User: The target is a heat shock protein DnaJ domain-containing protein from Gallaecimonas.

Target sequence: MENPLNGAILAQLAEHPQGLSEYALLQALAGHPFLQALDQGGDLGLFRRHFALMNGLYQLRQRLAADGWWLAISALNIQLQSAQPTDASLTSHDPLGAYYLDWQELDNTDAEAVETLLHGFWRRFAGEERAQARQDALSQLGLAPDADWRMIKSRFRALAARHHPDKGGDSQQFIRIRQAYECLATSRNRGT

Starting minibinder: MKSEEEKLEEASKAYKRIIKIFKNLFKKEEKKTSEDNSSLEYRMFVLAIKMKILDEELEKLKR

Predicted complex (target, then binder):
């Protein structure tokens, strides 16, 4: 029931009264056997360690509130603060806390689920102009929105060969195909 | 107890705040190539997870 990390988490928060980022806290605890047992590499291993850390933080928030301490958990900073007014209406629903306190959410997440989450999130939060330009370029190549780089290169080569002006192809279509490929190559090849 | 509409508004505000943080982190990633890439990638990874959680809560409240 109690998260094995909680003693180590508290020690880190006590040593850093100004707070720690989630990343700094995860790095400080990297040698902990509980985290090492969850690390099978890749994004799934990172997800599992992140989940275990957040589970511990939300367990501690509940326990420390009873003792008059407030554990501030924000997107980029985690800080233990001296007593603040705790109102039951303030804590009545916290979807992040509800998620991370449920160990079944960890057990139900496999590598494919993590990859789907990241892929979908990337597509959603690319700038709207960039997201639309990518979709337009993929559509111009006749590809699904989730096409990977190998699929993009393969389709471009096939379409370029078919529509090449030297072989009687439509030059306007060839230019559009090339522009779509250049759009995808420029925006993803360097930072993807 | 908060109403369903108040829960939806709170989740929507948290979602918008996380989107703004993510967009700022993404822009920093594009402009630099520092040894801090592991920290930035981790922060983007975590924000993606939190956005998924909040998005599912928003969809549940809209039903």
């Amino acid at each position: 029931m109690e998260n094995p990390l909680n003693g180590a988490i508290l020690a880190q928060l006590a040593e850093h009264p100004q707070g720690l980022s989630e990343y700094a806290l995860l790095q400080a605890l990297a040698g902990h056997p509980f985290l090492q047992a969850l690390d099978q590499g890749g994004d799934l291993g990172l997800f599992r360690r992140h989940f275990a850390l957040m589970n511990g933080l939300y367990q501690l928030r509940q326990r420390l509130a009873a003792d008059g301490w407030w554990l501030a958990i924000s997107a980029l900073n985690i800080q233990l603060q001296s007593a603040q007014p705790t109102d039951a209406s303030l804590t009545s629903h916290d979807p992040l806390g509800a998620y991370y306190l449920d160990w079944q959410e960890l057990d139900n997440t496999d590598a494919e689920a993590v990859e789907t989450l990241l892929h979908g999130f990337w597509r959603r939060f690319a700038g709207e102009e960039r997201a639309q330009a990518r979709q337009d370029a993929l559509s111009q190549l006749g590809l699904a929105p989730d096409a990977d780089w190998r699929m993009i290169k393969s389709r471009f080569r096939a379409l370029a060969a078919r529509h090449h002006p030297d072989k009687g192809g439509d030059s306007q279509q060839f230019i559009r195909i090339r522009q779509a490929y250049e759009c995808l190559a420029t925006s993803r090849n360097r930072g993807t | 107890m908060k109403s369903e509409e108040e829960k939806l508004e709170e989740a929507s505000k948290a979602y918008k705040r996380i989107i703004k943080i993510f967009k700022n982190l993404f822009k920093k990633e594009e402009k630099k190539t520092s040894e801090d890439n592991s920290s930035l990638e981790y922060r983007m990874f975590v924000l993606a997870i939190k956005m998924k959680i909040l998005d599912e809560e928003l969809e549940k409240l809209k039903r």

Advisor: Every structure and every change in binding discussed here is a prediction, not a measurement.

User: The first step is Y42F/E57R, in the binder's second helix. Y42 sits against target E22, Y23, L26 and L46 and hydrogen-bonds to H50, while E57 touches target P95. What happens?

Advisor: The prediction is level with the start, which remains the incumbent. F42 keeps the ring contacts but loses the hydrogen bond, and R57 only grazes target P95 and A98. Binder K23 gains a salt bridge to target E128, so gains and losses may cancel.

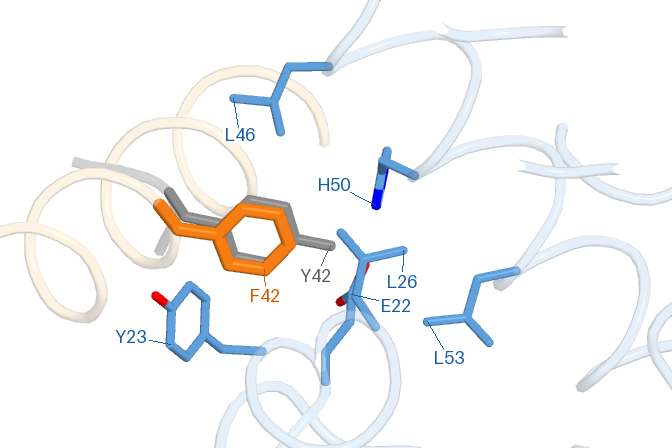
Y42F near target E22, Y23, L26, L46 and H50, with the old side chain gray, the new one orange and the target blue. Only one of the repeated predictions is pictured each time, with dashes for its possible hydrogen bonds; the discussion ignores those that don't recur across predictions.

User: What about E10L/L47I? In the first helix, E10 brushes target H93; in the second, L47 brushes target A75.

Advisor: Again the prediction is even. L10 finds no lasting partner and I47 just reaches target F121, so both positions seem peripheral.

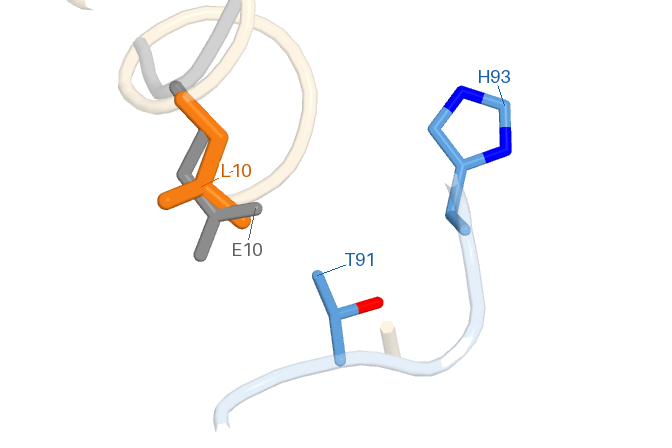
E10L beside target T91 and H93.

User: Next is V46I/K52H, in the second helix. V46 rests on target H50, and K52 on target L117.

Advisor: This comes out far ahead in the prediction and becomes the incumbent. I46 spans target H50 and E22, while H52 stays on L117. Binder Y42 switches its hydrogen bond from target H50 to E22, binder K50 reaches target M54, and binder K23 pairs with target E129, though binder Y15 loses its bond to target R124. Isoleucine's extra carbon may improve the fit, but either mutation could be responsible.

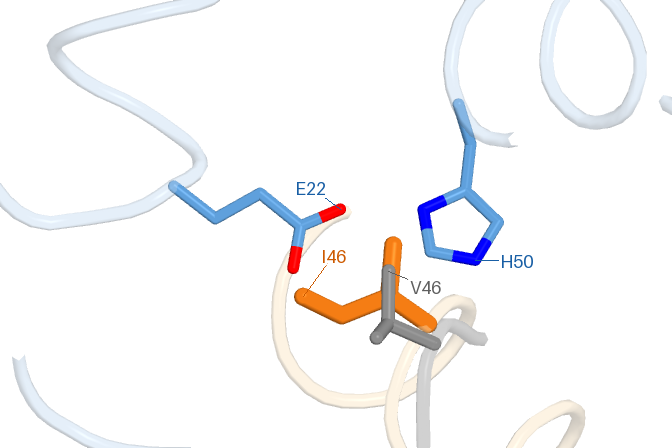
V46I with target E22 and H50.

User: And K7R/I49Y? First-helix K7 touches target H93, and second-helix I49 nestles among target F47, H50 and L117.

Advisor: It falls far behind, and the prediction cannot place the binder reliably. Tyrosine is plausibly too bulky for that enclosed site, though K7R may contribute.

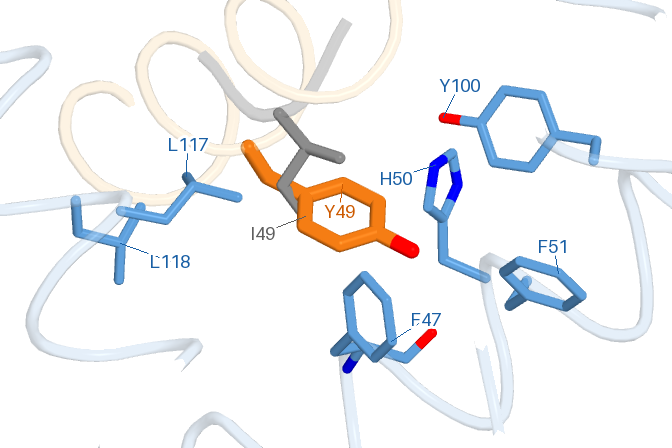
I49Y laid onto the earlier design's pose, among target F47, H50, F51, Y100, L117 and L118.

User: How does I19L fare? I19, in the first helix, leans on target F125.

Advisor: It comes out ahead and is carried forward. L19 keeps the same partner, and distant binder K2 picks up target H93. Leucine may suit the helix or the aromatic ring better, but the contacts hardly explain the gain.

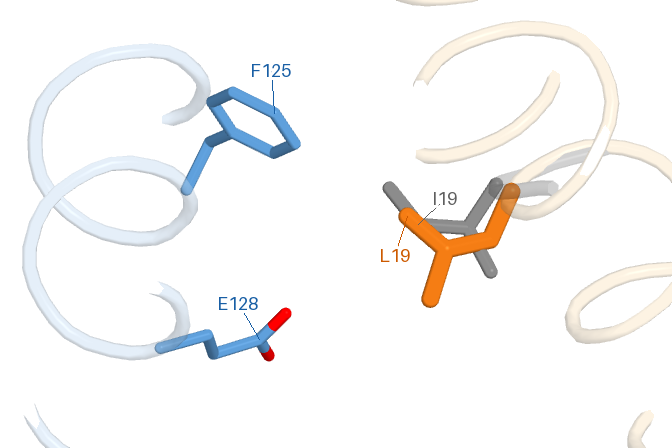
I19L near target F125 and E128.

User: Then comes I49V/K50A, in the second helix. I49 now contacts target F47 and H50, while K50 forms a salt bridge with target E22 and lies along M54 and L96.

Advisor: The prediction puts it far behind. V49 retains only target F47, A50 only L96, and the binder shifts, with its K23 leaving target F125 and its F45 leaving target D43. Shortening both side chains probably hollows out the interface, besides removing the charge pair.

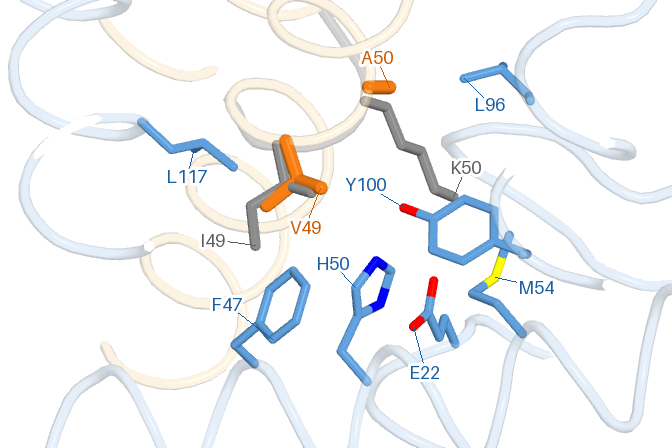
I49V/K50A amid target E22, F47, H50, M54 and L96.

User: What of Y42W/I46Y, a helical turn apart? Y42 hydrogen-bonds to target E22 and touches Y23, L26 and L46; I46 meets target E22 and H50.

Advisor: Neither it nor the incumbent leads. W42 holds only target Y23 and L46, while Y46 spreads over E22, Y23, L26, L46 and H50. One ring seems to take over ground that the other gives up.

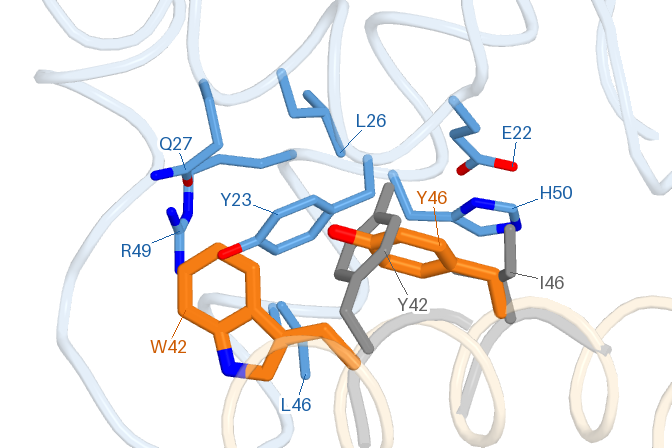
Y42W/I46Y against target E22, Y23, L26, L46 and H50.

User: In the first helix there is A14M/I21G. A14 skims target P95, and I21 rests on target L76.

Advisor: That pair lands far behind. M14 reaches target P95 and L96, but G21 lets go of L76. Binder Y42 also loses its bond to target E22, and binder K50 its contact with M54. Glycine may both strip away packing and loosen the helix, although methionine could share the blame.

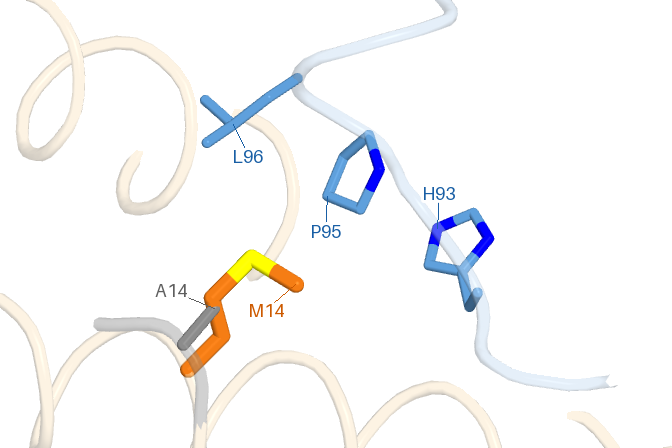
A14M with target H93, P95 and L96.

User: How about A11M/I53F? First-helix A11 touches target P95, and second-helix I53 fits among target L96, Y99 and Y100.

Advisor: It comes out behind. M11 still meets P95, but F53 loses Y100, and binder K7 and K50 slip off target H93 and M54 respectively. A rigid ring may fit this hollow poorly, though neither mutation is tested alone.

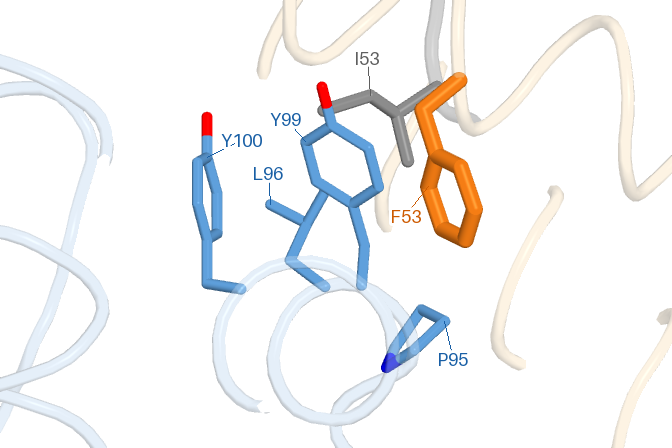
I53F among target P95, L96, Y99 and Y100.

User: What does F22A/I46L do? F22, in the first helix, lies against target F121, W122 and F125, and I46 against target E22 and H50.

Advisor: The variant trails by a wide margin, with no dependable predicted placement. Removing a ring from that aromatic cluster is the likelier cause, but leucine's different branching may matter too.

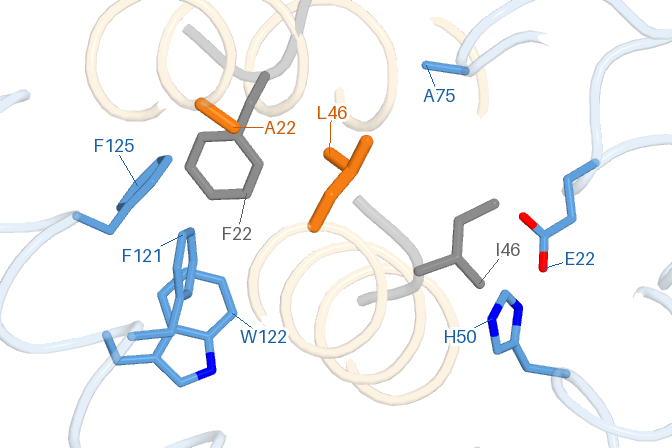
F22A/I46L with target E22, H50, F121, W122 and F125.

User: And Y42W alone, replacing the tyrosine that bonds to target E22 and touches Y23, L26 and L46?

Advisor: The prediction is essentially unchanged. W42 covers the same residues without the hydrogen bond, while binder M44 leaves target W122 and binder I46 leaves target E22. Aromatic coverage appears to matter more here than the hydroxyl.

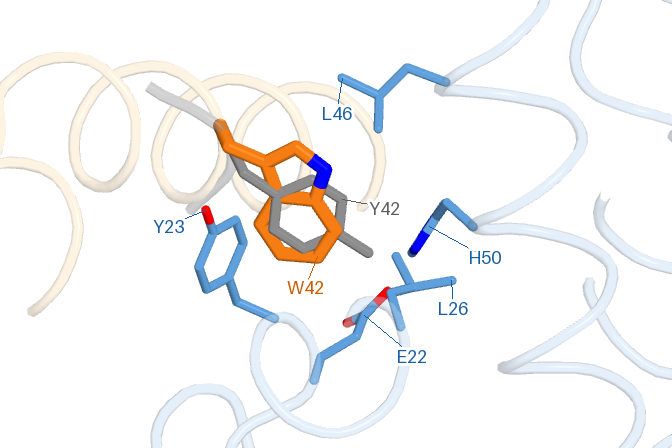
Y42W beside target E22, Y23, L26, L46 and H50.

User: Now H52L, where the second-helix histidine touches target L117.

Advisor: This comes out behind. Yet L52 keeps L117 and adds F121, and binder I49 gains target L118, so the contacts do not account for the loss. Histidine's shape or polarity may suit the spot better.

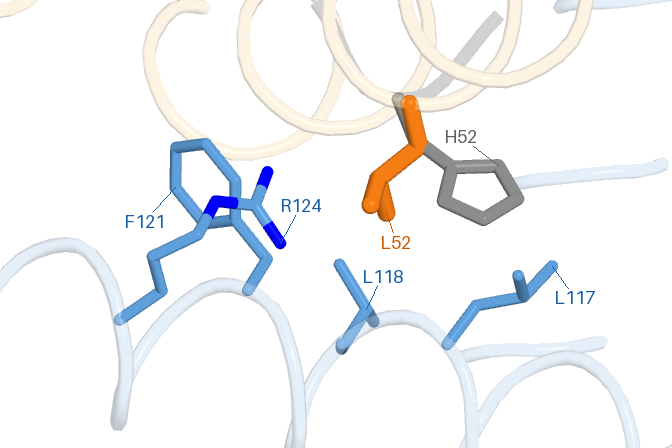
H52L near target L117, L118, F121 and R124.

User: What about I53L, at the site formed by target L96, Y99 and Y100?

Advisor: It ties with the incumbent, so I53 stays. L53 preserves those contacts, and binder I49 picks up target L117. Either branched isomer seems to fill the hollow.

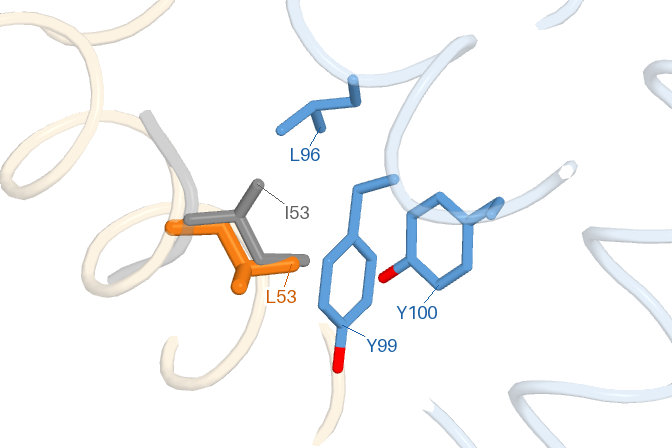
I53L among target L96, Y99 and Y100.

User: Consider I21T/K50Y. I21 touches target L76, while K50 pairs with target E22 and contacts M54 and L96.

Advisor: The prediction places it behind. T21 stays on L76, which binder R43 also reaches. Y50 hydrogen-bonds to E22 and adds target H50, A75 and Y100. Broader contact may fail to repay the lost salt bridge, or polar threonine may suit L76 poorly.

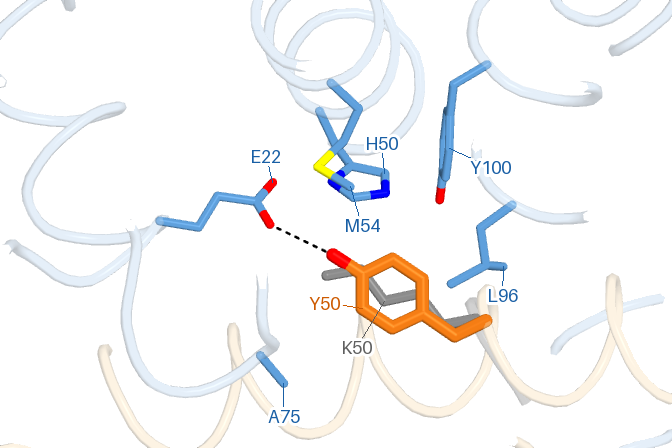
K50Y with target E22, H50, M54, A75, L96 and Y100.

User: And Y42F/I53M? Y42 bonds to target E22 beside Y23, L26 and L46, and I53 contacts target L96, Y99 and Y100.

Advisor: It comes out far behind. F42 keeps its neighbors without the hydrogen bond, and M53 loses Y100, as F53 does. Since Y42F is tolerated in the first step, suspicion falls on methionine, though that step involves a different background and partner mutation.

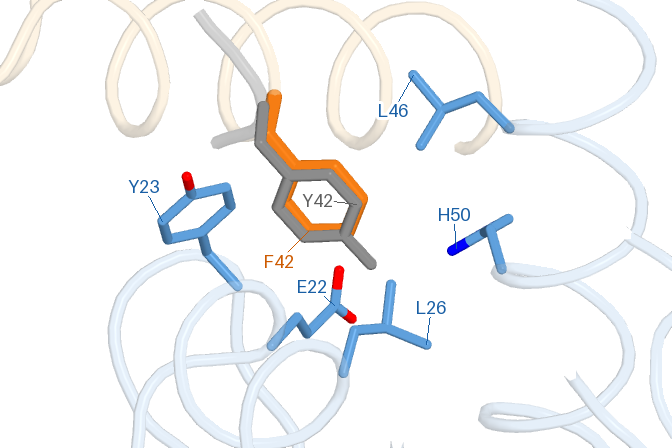
Y42F against target E22, Y23, L26, L46 and H50.

User: What happens with S39E/R43N, early in the second helix? S39 touches target Y23, and R43 has no consistent partner.

Advisor: The pair comes out ahead and becomes the incumbent. E39 keeps Y23 and hydrogen-bonds to target S21, while N43 settles on target L76. Either new contact could help secure this edge of the interface.

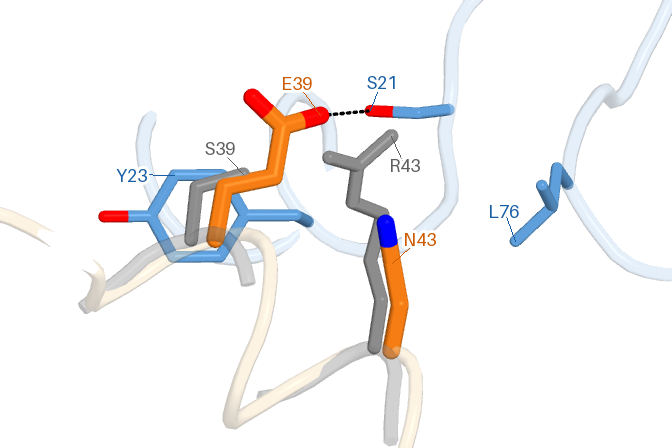
S39E/R43N with target S21, Y23 and L76.

User: Which design is best overall, and what does this target want?

Advisor: The best carries I19L/S39E/R43N/V46I/K52H and comes out far ahead of the start in the prediction.

Final sequence: MKSEEEKLEEASKAYKRILKIFKNLFKKEEKKTSEDNSELEYNMFILAIKMHILDEELEKLKR

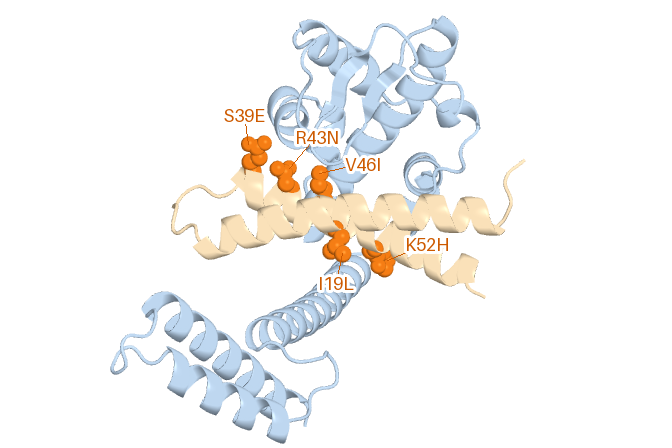
The whole final complex, with the target pale blue, the binder pale orange and side chains that differ from the start as orange spheres.

The predictions favor a hydrophobic core of well-matched shapes. On the binder's first helix, that means L19, F22 and F26 against the target's aromatic cluster of F121, W122 and F125, with I21 on target L76. On the second, it means an aromatic at 42 by target Y23, F45 and I49 against target F47, I46 by target H50, and isoleucine or leucine at 53 reaching target Y100.

Around that core, they favor binder K50 paired with target E22, histidine over leucine at 52, and E39 with N43 near target S21 and L76. They disfavor variants that shrink binder 21, 22, 49 or 50, put tyrosine at 49 or 50, or put phenylalanine or methionine at 53, although all these warnings come from paired mutations. Extra contact alone does not reliably improve predicted binding.